Mutational analysis of a minibinder against an archaeal DUF424 family protein

The target was a DUF424 family protein from Archaea.

Target sequence: MQKEKFIAWLKQFSHPVGHTIAACDLPLLGRTLTLNSNGKEISVNAGFYGGKKVTKDELIFHLKRGDFLNLIGQEVVTTAEEIGAAHKESKVFLSSENDEEVPHVQVYKMKI

Starting binder sequence: QKKFSYKSSKRIYIRILKKLIKNLEKKGIDEDTPKKKAKEFIEFLEENKDISEEKIAILFEKLIAELNMINPEFHQIFLEVLEEEAEQ

Structure prediction before any mutation:
Amino acid sequence: MQKEKFIAWLKQFSHPVGHTIAACDLPLLGRTLTLNSNGKEISVNAGFYGGKKVTKDELIFHLKRGDFLNLIGQEVVTTAEEIGAAHKESKVFLSSENDEEVPHVQVYKMKI
Amino acid sequence: QKKFSYKSSKRIYIRILKKLIKNLEKKGIDEDTPKKKAKEFIEFLEENKDISEEKIAILFEKLIAELNMINPEFHQIFLEVLEEEAEQ
């Protein structure tokens, strides 16, 4: 099967303790969302999420190898849950201007 | 699931949160909400002796996600704390 379609923006950051994978659904880059728990406006910052476009297979590759994951959007979060990289219960929710629900999860693969 | 992780998980989470609070103060991050939430989580862990390691991990991840959404710099500060903890 051909996996030619891009589904997400992805950026990698290297640190002494590991790699951070920041990814968001393609339509979300640069948008302003609202955190449901406190109403704070959150920008899907291109400097943090806006690296390269990735296919689903490329996204999965990075999700499995990343030590810390920071994911925004239904596509990227659902993918992480499907492969067991993120717990469904760890999600928090953001809202778009149209009251669309946008999941967000941060994973810390702790080895301590 | 690791059987010794009770000793390393709950106490390690509290240790990590205390280091996070310290590093927030050192960096001159003046927002009180992240420190308050971290202190409340420590109190919660100290008061709830029967909470499972899995539940602690889930609640901790939700806390860190919320803190990072408040201030993106917290991610880097948190990674520095993890580095300090790993050097034990």
């Amino acid at each position: 099967m051909q996996k030619e379609k891009f589904i997400a923006w992805l950026k990698q950051f290297s640190h002494p303790v590991g790699h951070t994978i920041a990814a968001c659904d393609l339509p979300l880059l640069g948008r302003t969302l609202t955190l449901n728990s406190n109403g704070k406006e959150i920008s899907v910052n291109a400097g943090f999420y806006g690296g390269k476009k990735v296919t689903k297979d490329e996204l999965i590759f990075h999700l499995k190898r990343g030590d810390f994951l920071n994911l925004i959007g239904q596509e990227v979060v659902t993918t992480a849950e499907e492969i067991g990289a993120a717990h469904k219960e760890s999600k928090v929710f953001l809202s778009s201007e149209n009251d669309e629900e946008v999941p967000h999860v941060q994973v810390y693969k702790m080895k301590i | 699931q690791k059987k010794f992780s009770y000793k390393s998980s709950k106490r390690i989470y509290i240790r990590i949160l205390k280091k996070l609070i310290k590093n927030l103060e050192k960096k001159g991050i003046d927002e009180d909400t992240p420190k308050k939430k971290a202190k409340e989580f420590i109190e919660f862990l100290e008061e709830n002796k029967d909470i499972s390691e899995e539940k602690i991990a889930i609640l901790f991840e939700k806390l860190i996600a919320e803190l990072n959404m408040i201030n993106p710099e917290f991610h880097q500060i948190f990674l520095e704390v993890l580095e300090e903890e790993a050097e034990q």

All structures and effects on binding described here were predicted computationally, and none was measured in a laboratory.

In round 1, the binder with I16M in helix 1, I64V in helix 3 and F78Y in helix 4 was predicted to be comparable to its parent, the best design so far. Binder positions 64 and 78 both still rested against target Y108, and M16 turned a marginal contact with target M110 into a steady one. Binder L82 exchanged target M110 for V17. These conservative mutations were not kept.

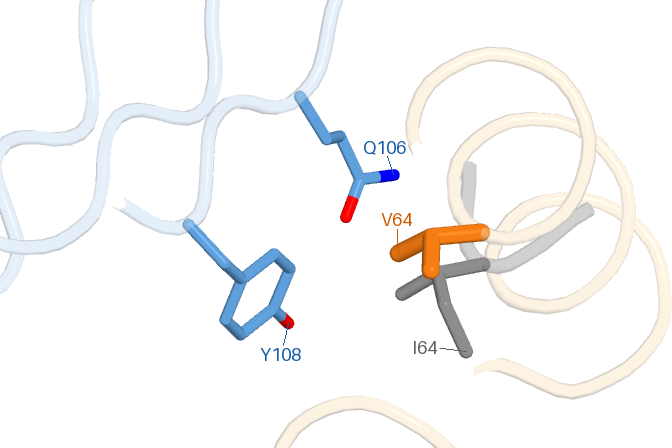
I64V is shown beside target Q106 and Y108, with the old side chain in gray, the new one in orange and target residues in blue. Only one of the repeated predictions is pictured each time, with dashes for its possible hydrogen bonds; the text follows the consensus of the predictions, so the two can differ.

Round 2 combined K62L, E66R and I70K in helix 3, and according to the prediction the variant bound about as well as the parent. The binder shifted, moving position 62 from target S90 to H87, while neither R66 nor K70 engaged the target firmly. New packing against target V92 and M110 may have offset contacts lost at E89, S90 and Q106. The parent was retained.

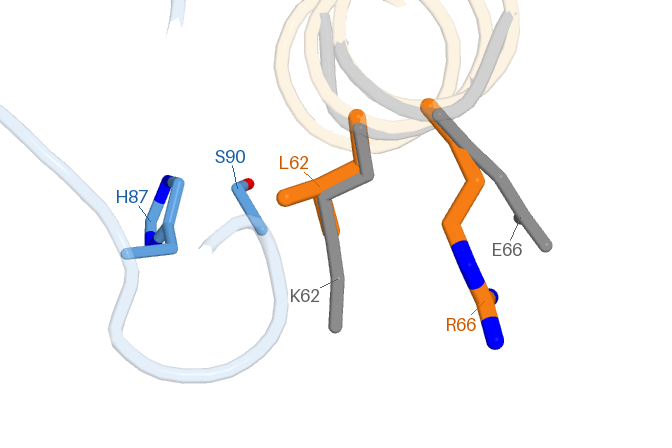
K62L and E66R are shown with target H87 and S90, with the old binder superimposed on the new pose.

With I16Q and A65N in round 3, the modelled binder appeared to bind less tightly. In the parent, I16 had grazed target M110 and I112, and A65 in helix 3 had sat against target Q106. Both mutations added polarity, but the variant could not be placed reliably, so the cause remained unclear.

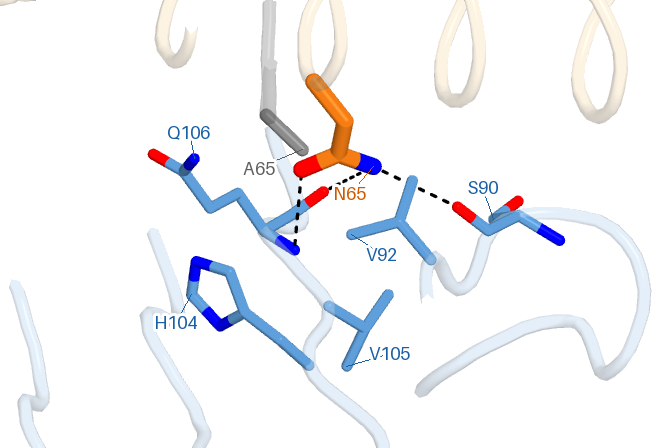
A65N is shown with target S90, V92, H104, V105 and Q106.

Per the model, binding after F78H in round 4 moved neither up nor down appreciably. A smaller, more polar ring replaced the phenylalanine that had contacted target Y108. The variant's placement was uncertain, leaving it unknown whether that contact survived, and the mutation was dropped.

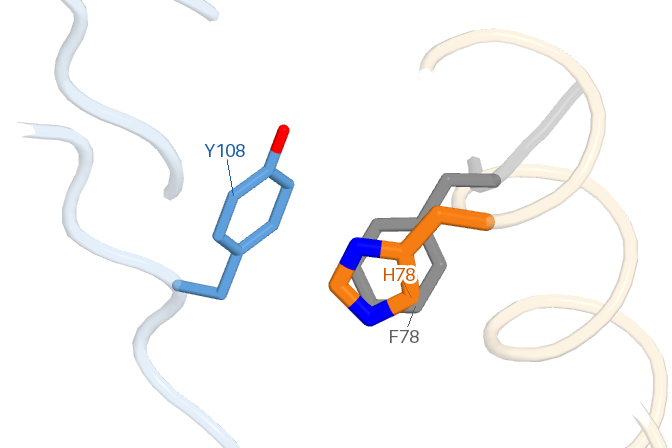
F78H is shown with target Y108.

In round 5, the binder with N68H in helix 3 was a predicted match for the parent. Binder N68 had packed against target Q106 and hydrogen-bonded to Q106 and Y108. Histidine gave up those bonds but stayed against Q106 and also reached target F48, suggesting that packing could substitute for hydrogen bonding here. Asparagine was retained.

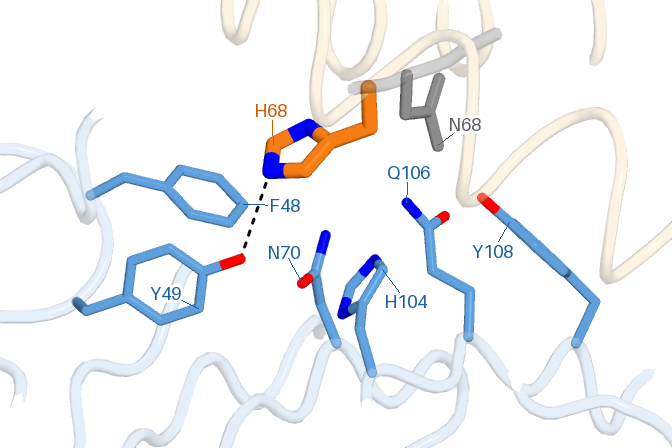
N68H is shown among target residues including F48, Q106 and Y108.

Round 6 introduced I12Y, E66M and H75I, in helices 1, 3 and 4, and the prediction had this variant binding worse than the parent. Binder I12 had contacted target I112, E66 had skimmed target S37 and N38, and H75 had hydrogen-bonded to target T20 and Y108. Isoleucine cannot form such side-chain bonds, but with no dependable structure and the mutations made together, none could be singled out.

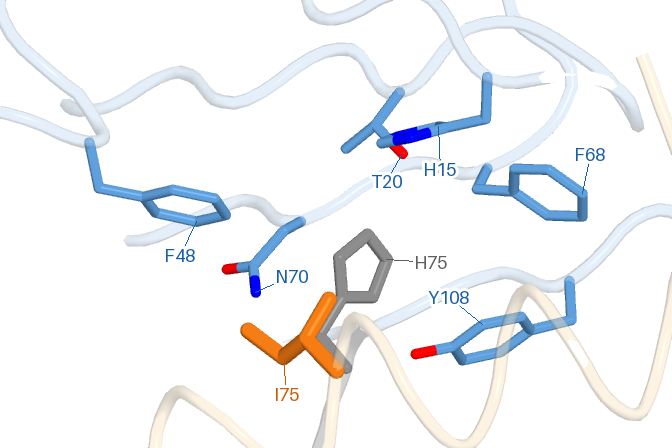
H75I is shown near target H15, T20, F68 and Y108, with the variant superimposed on the earlier design's pose.

With L79E in helix 4 in round 7, the binder appeared in the model to bind about as tightly as before. The leucine had lain against target H15 and F68. A charge would ordinarily suit such a contact poorly, and the variant's position was too uncertain to explain the apparent tolerance. The starting design remained the parent.

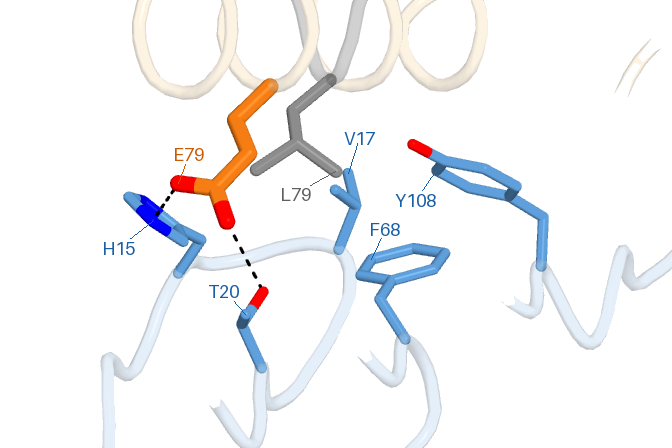
L79E is shown with target H15, V17, T20, F68 and Y108.

After H75P and A86K in helix 4 in round 8, computed binding moved upward. Proline lost the histidine's hydrogen bonds and packing with target T20 and Y108, whereas K86 reached target V17, which alanine had not steadily touched. The long aliphatic stem of lysine may have extended the interface, or removing histidine may have eased the fit, but the effects were not separated. Both mutations were carried forward.

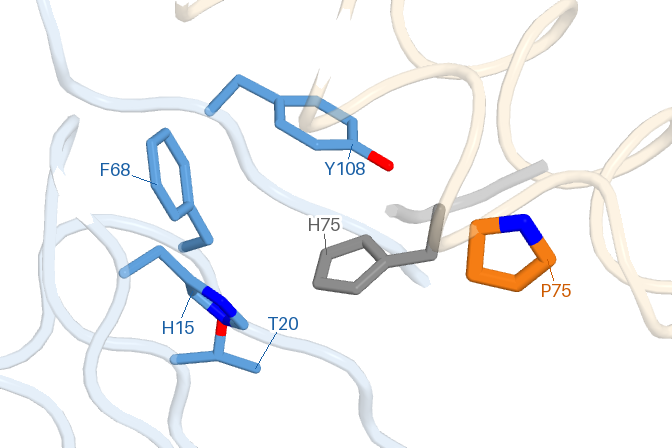
H75P is shown with target H15, T20, F68 and Y108.

In round 9, the design with E61N in helix 3 was predicted to be a far stronger binder than the parent. In that parent, E61 had contacted target V107 and hydrogen-bonded to target S90 and the backbone of Y108. Asparagine kept the bond to Y108, while S90 now bonded to the backbone of binder I58. A shorter, neutral side chain plausibly let the helix settle against the target without the cost of burying a charge. E61N was kept.

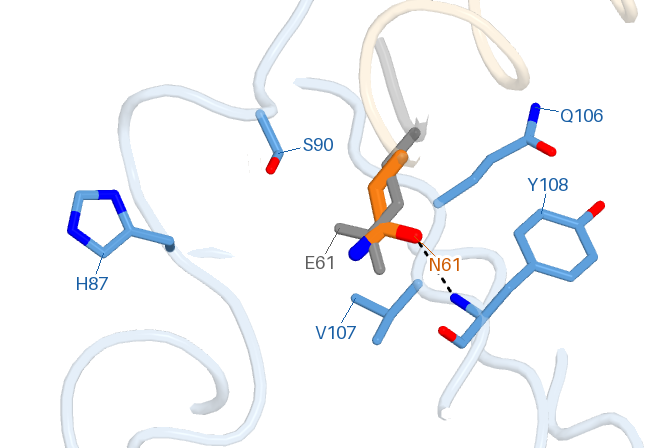
E61N is shown with target H87, S90, Q106, V107 and Y108.

According to the prediction in round 10, the M69L variant bound better than the parent. This helix 3 methionine had touched target L35, I42, V92 and H104, and leucine retained all but V92. Since no contact was added, the gain may have reflected a branched, less flexible side chain fitting this largely nonpolar patch more neatly. The variant became the parent.

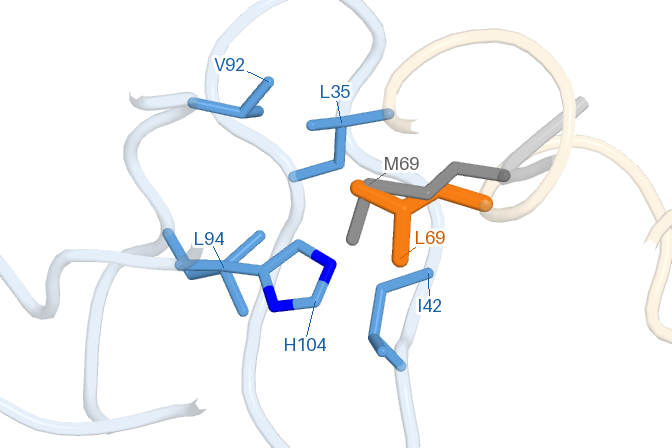
M69L is shown with target L35, I42, V92, L94 and H104.

With S52T, I64Y and L82F in round 11, the modelled binder appeared to bind more tightly. Binder position 52, in a loop, had no steady target contact before or after. Y64 kept target Y108 and added Q106, while F82 in helix 4 kept target V17 and F68 and exchanged M110 for Y108.

Helix 1 also engaged, with binder Y13 and I16 meeting target Y108 and binder I12 meeting target M110. Meanwhile, Y108 lost its hydrogen bond to binder N68 and its contact with binder F78. The larger rings may have reorganized the packing around this target tyrosine, although the round did not isolate either. All three mutations were carried forward.

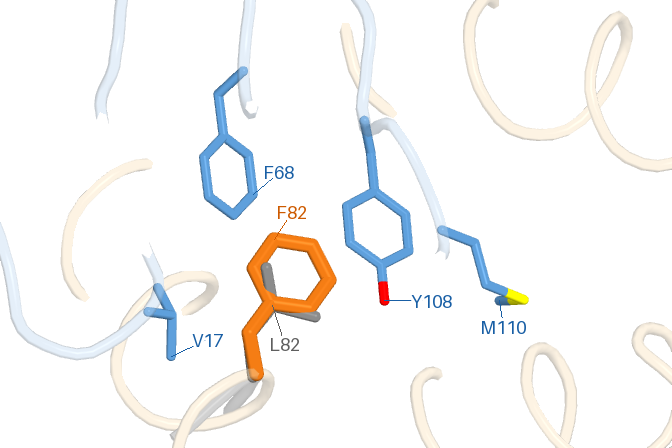
L82F is shown with target V17, F68, Y108 and M110.

Per the model, binding after the reversion Y64I in round 12 moved sharply downward. Isoleucine still touched target Y108 but no longer reached Q106. Binder I12, Y13 and I16 lost their recent contacts, and new ones from binder S5, Y6 and S8 to target K109 and M110 evidently did not compensate. This isolated Y64 as important in the parent, probably because its ring spanned Q106 and Y108 and supported the placement of helix 1.

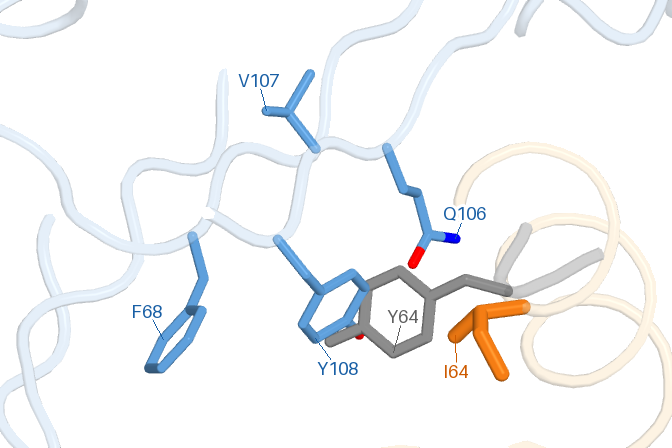
Y64I is shown with target F68, Q106, V107 and Y108.

In round 13, the design with the loop mutation S8P was predicted to be a weaker binder than the parent. Serine had made no steady target contact, whereas proline met target M110. However, binder I12 lost M110, binder Y13 lost target Y108, and binder I16 moved from Y108 to M110. The more constrained loop may have drawn helix 1 away from a better arrangement.

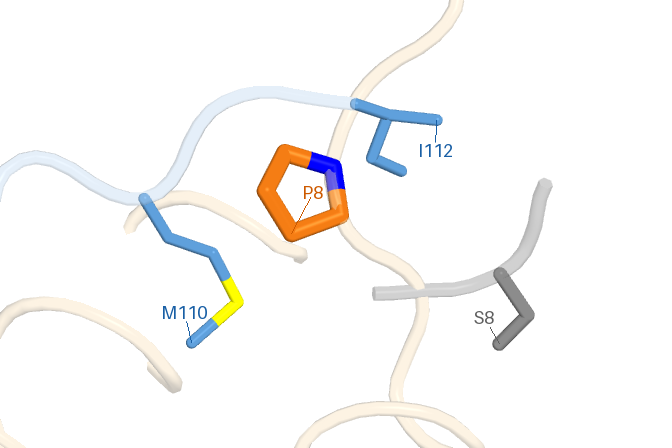
S8P is shown with target M110 and I112, with the old binder superimposed on the new pose.

Round 14 paired F82M with E83D in helix 4, and according to the prediction the variant bound far worse than the parent. M82 retained target V17, F68 and Y108, while the shorter D83 kept target V17 but lost P16. Binder K62 gained target V92, but binder Y13 and I16 came away from Y108. Either the missing ring or the shortened acidic side chain could have been responsible.

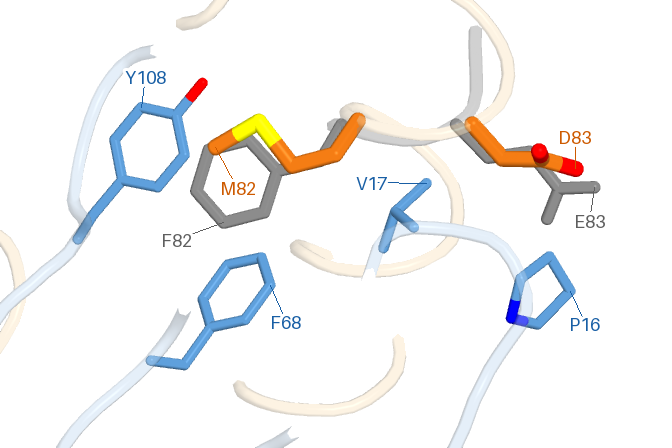
F82M and E83D are shown with target P16, V17, F68 and Y108.

With N68S and F82M in round 15, the binder appeared in the model to bind less tightly. Serine lost the hydrogen bond to target Q106 and only brushed that residue, and M82 lost target F68. Binder F78 picked up target F68 and Y108, but helix 1 again withdrew from Y108. Both mutations plausibly loosened the fit, though their shares were unresolved.

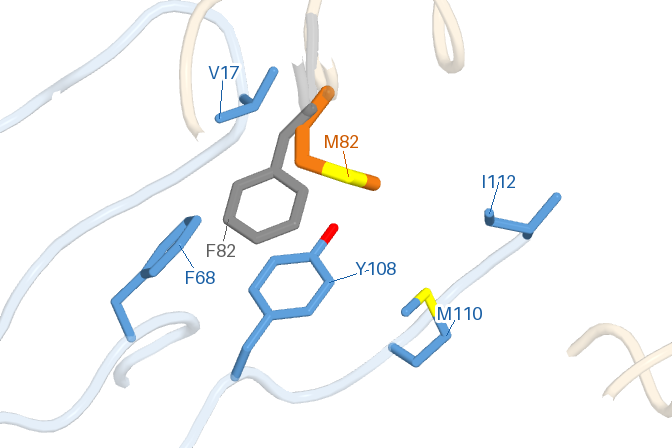
F82M is shown with target V17, F68, Y108, M110 and I112.

After N68S alone in round 16, computed binding fell steeply relative to the parent. Serine again scarcely reached target Q106, binder Y13 and I16 lost target Y108, and binder I12 lost target M110. Because histidine had been tolerated in the starting design without hydrogen bonds, insufficient reach seemed a likelier cause than the missing bond alone. The contacts did not establish why the loss was milder alongside F82M.

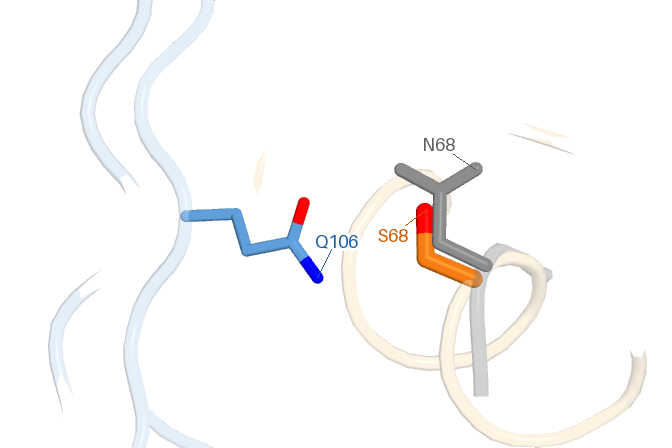
N68S is shown with target Q106.

In round 17, the design with Y13H, N68S and E83D was predicted to be a much weaker binder than the parent. H13 lost the tyrosine's packing against target Y108 and M110, and D83 again lost target P16. Binder I16 left target Y108, binder F82 left target V17, and binder K86 lost a hydrogen bond to the backbone of target P16. S68 did hydrogen-bond to target Q106 here, so that bond was apparently not enough to offset the wider loss of packing.

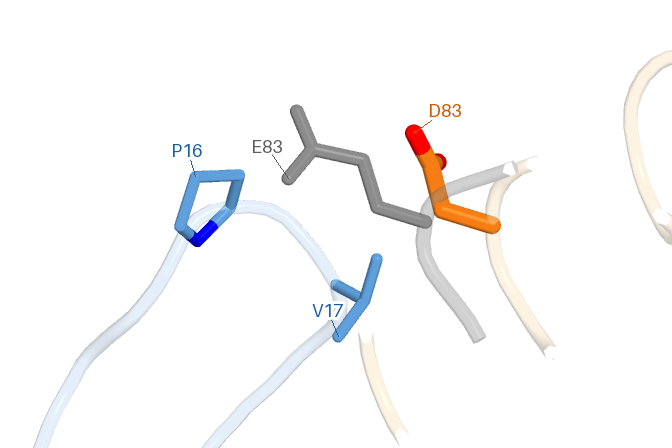
E83D is shown with target P16 and V17.

According to the prediction in round 18, the F78L variant bound far worse than the parent. Neither side chain steadily touched the target, yet binder Y13, I16 and F60 all lost target Y108, while binder K62, E66 and L69 gained target V92. The effect was presumably indirect, with the ring bracing the binder's own helices. The tolerance of tyrosine and histidine here was consistent with a preference for a ring, although both were tested on the starting design.

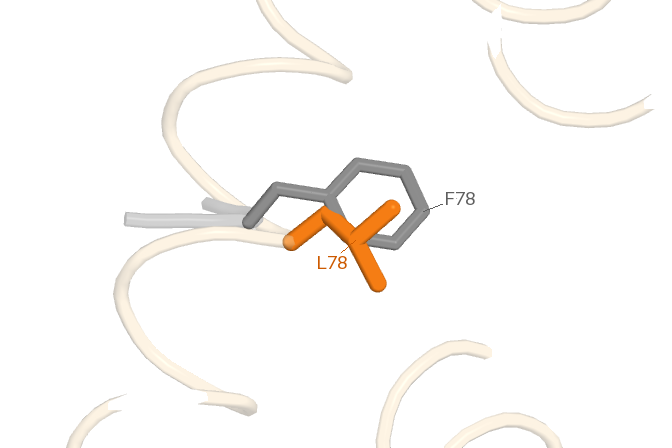
F78L is shown with no target residue close enough to be drawn.

The best design overall was the round 11 variant, which carried S52T, E61N, I64Y, M69L, H75P, L82F and A86K. It was predicted to bind far better than the starting design, and its interface was modelled with confidence.

Final binder sequence: QKKFSYKSSKRIYIRILKKLIKNLEKKGIDEDTPKKKAKEFIEFLEENKDITEEKIAILFNKLYAELNLINPEFPQIFLEVFEEEKEQ

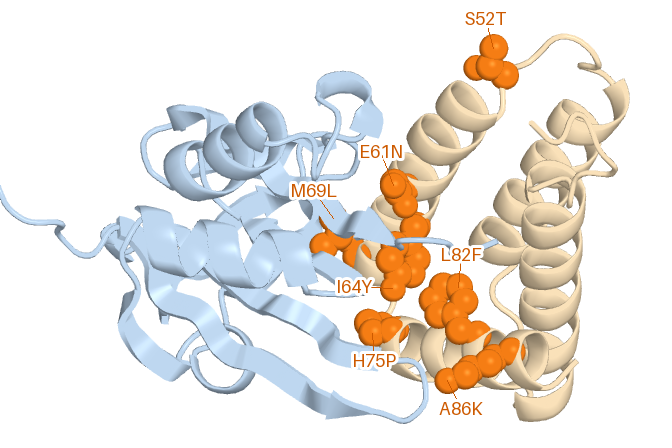
The final complex is shown with the target in pale blue, the binder in pale orange and side chains that differ from the start as orange spheres.

Taken together, the predictions favored a binder that surrounded target Y108 with aromatic and aliphatic side chains, supplied by Y13, I16, F60, Y64 and F82. Every weaker variant of the final design lost the contacts of binder Y13 and I16 with that tyrosine. Single mutations in binder helix 3 supported a short, neutral hydrogen-bonding residue at 61 for the backbone of target Y108, a tyrosine at 64 spanning target Q106 and Y108, a side chain at 68 long enough to lie against Q106, and a leucine at 69 for target L35, I42 and H104. Binder F82, E83 and K86 covered the region of target P16, V17 and F68, although the evidence for them, as for P75, came only from combined mutations. The predictions disfavored glutamate at binder position 61, isoleucine at 64, serine at 68, proline at 8 and leucine in place of the ring at 78, even though the original residues at 8 and 78 made no steady target contact in the final design.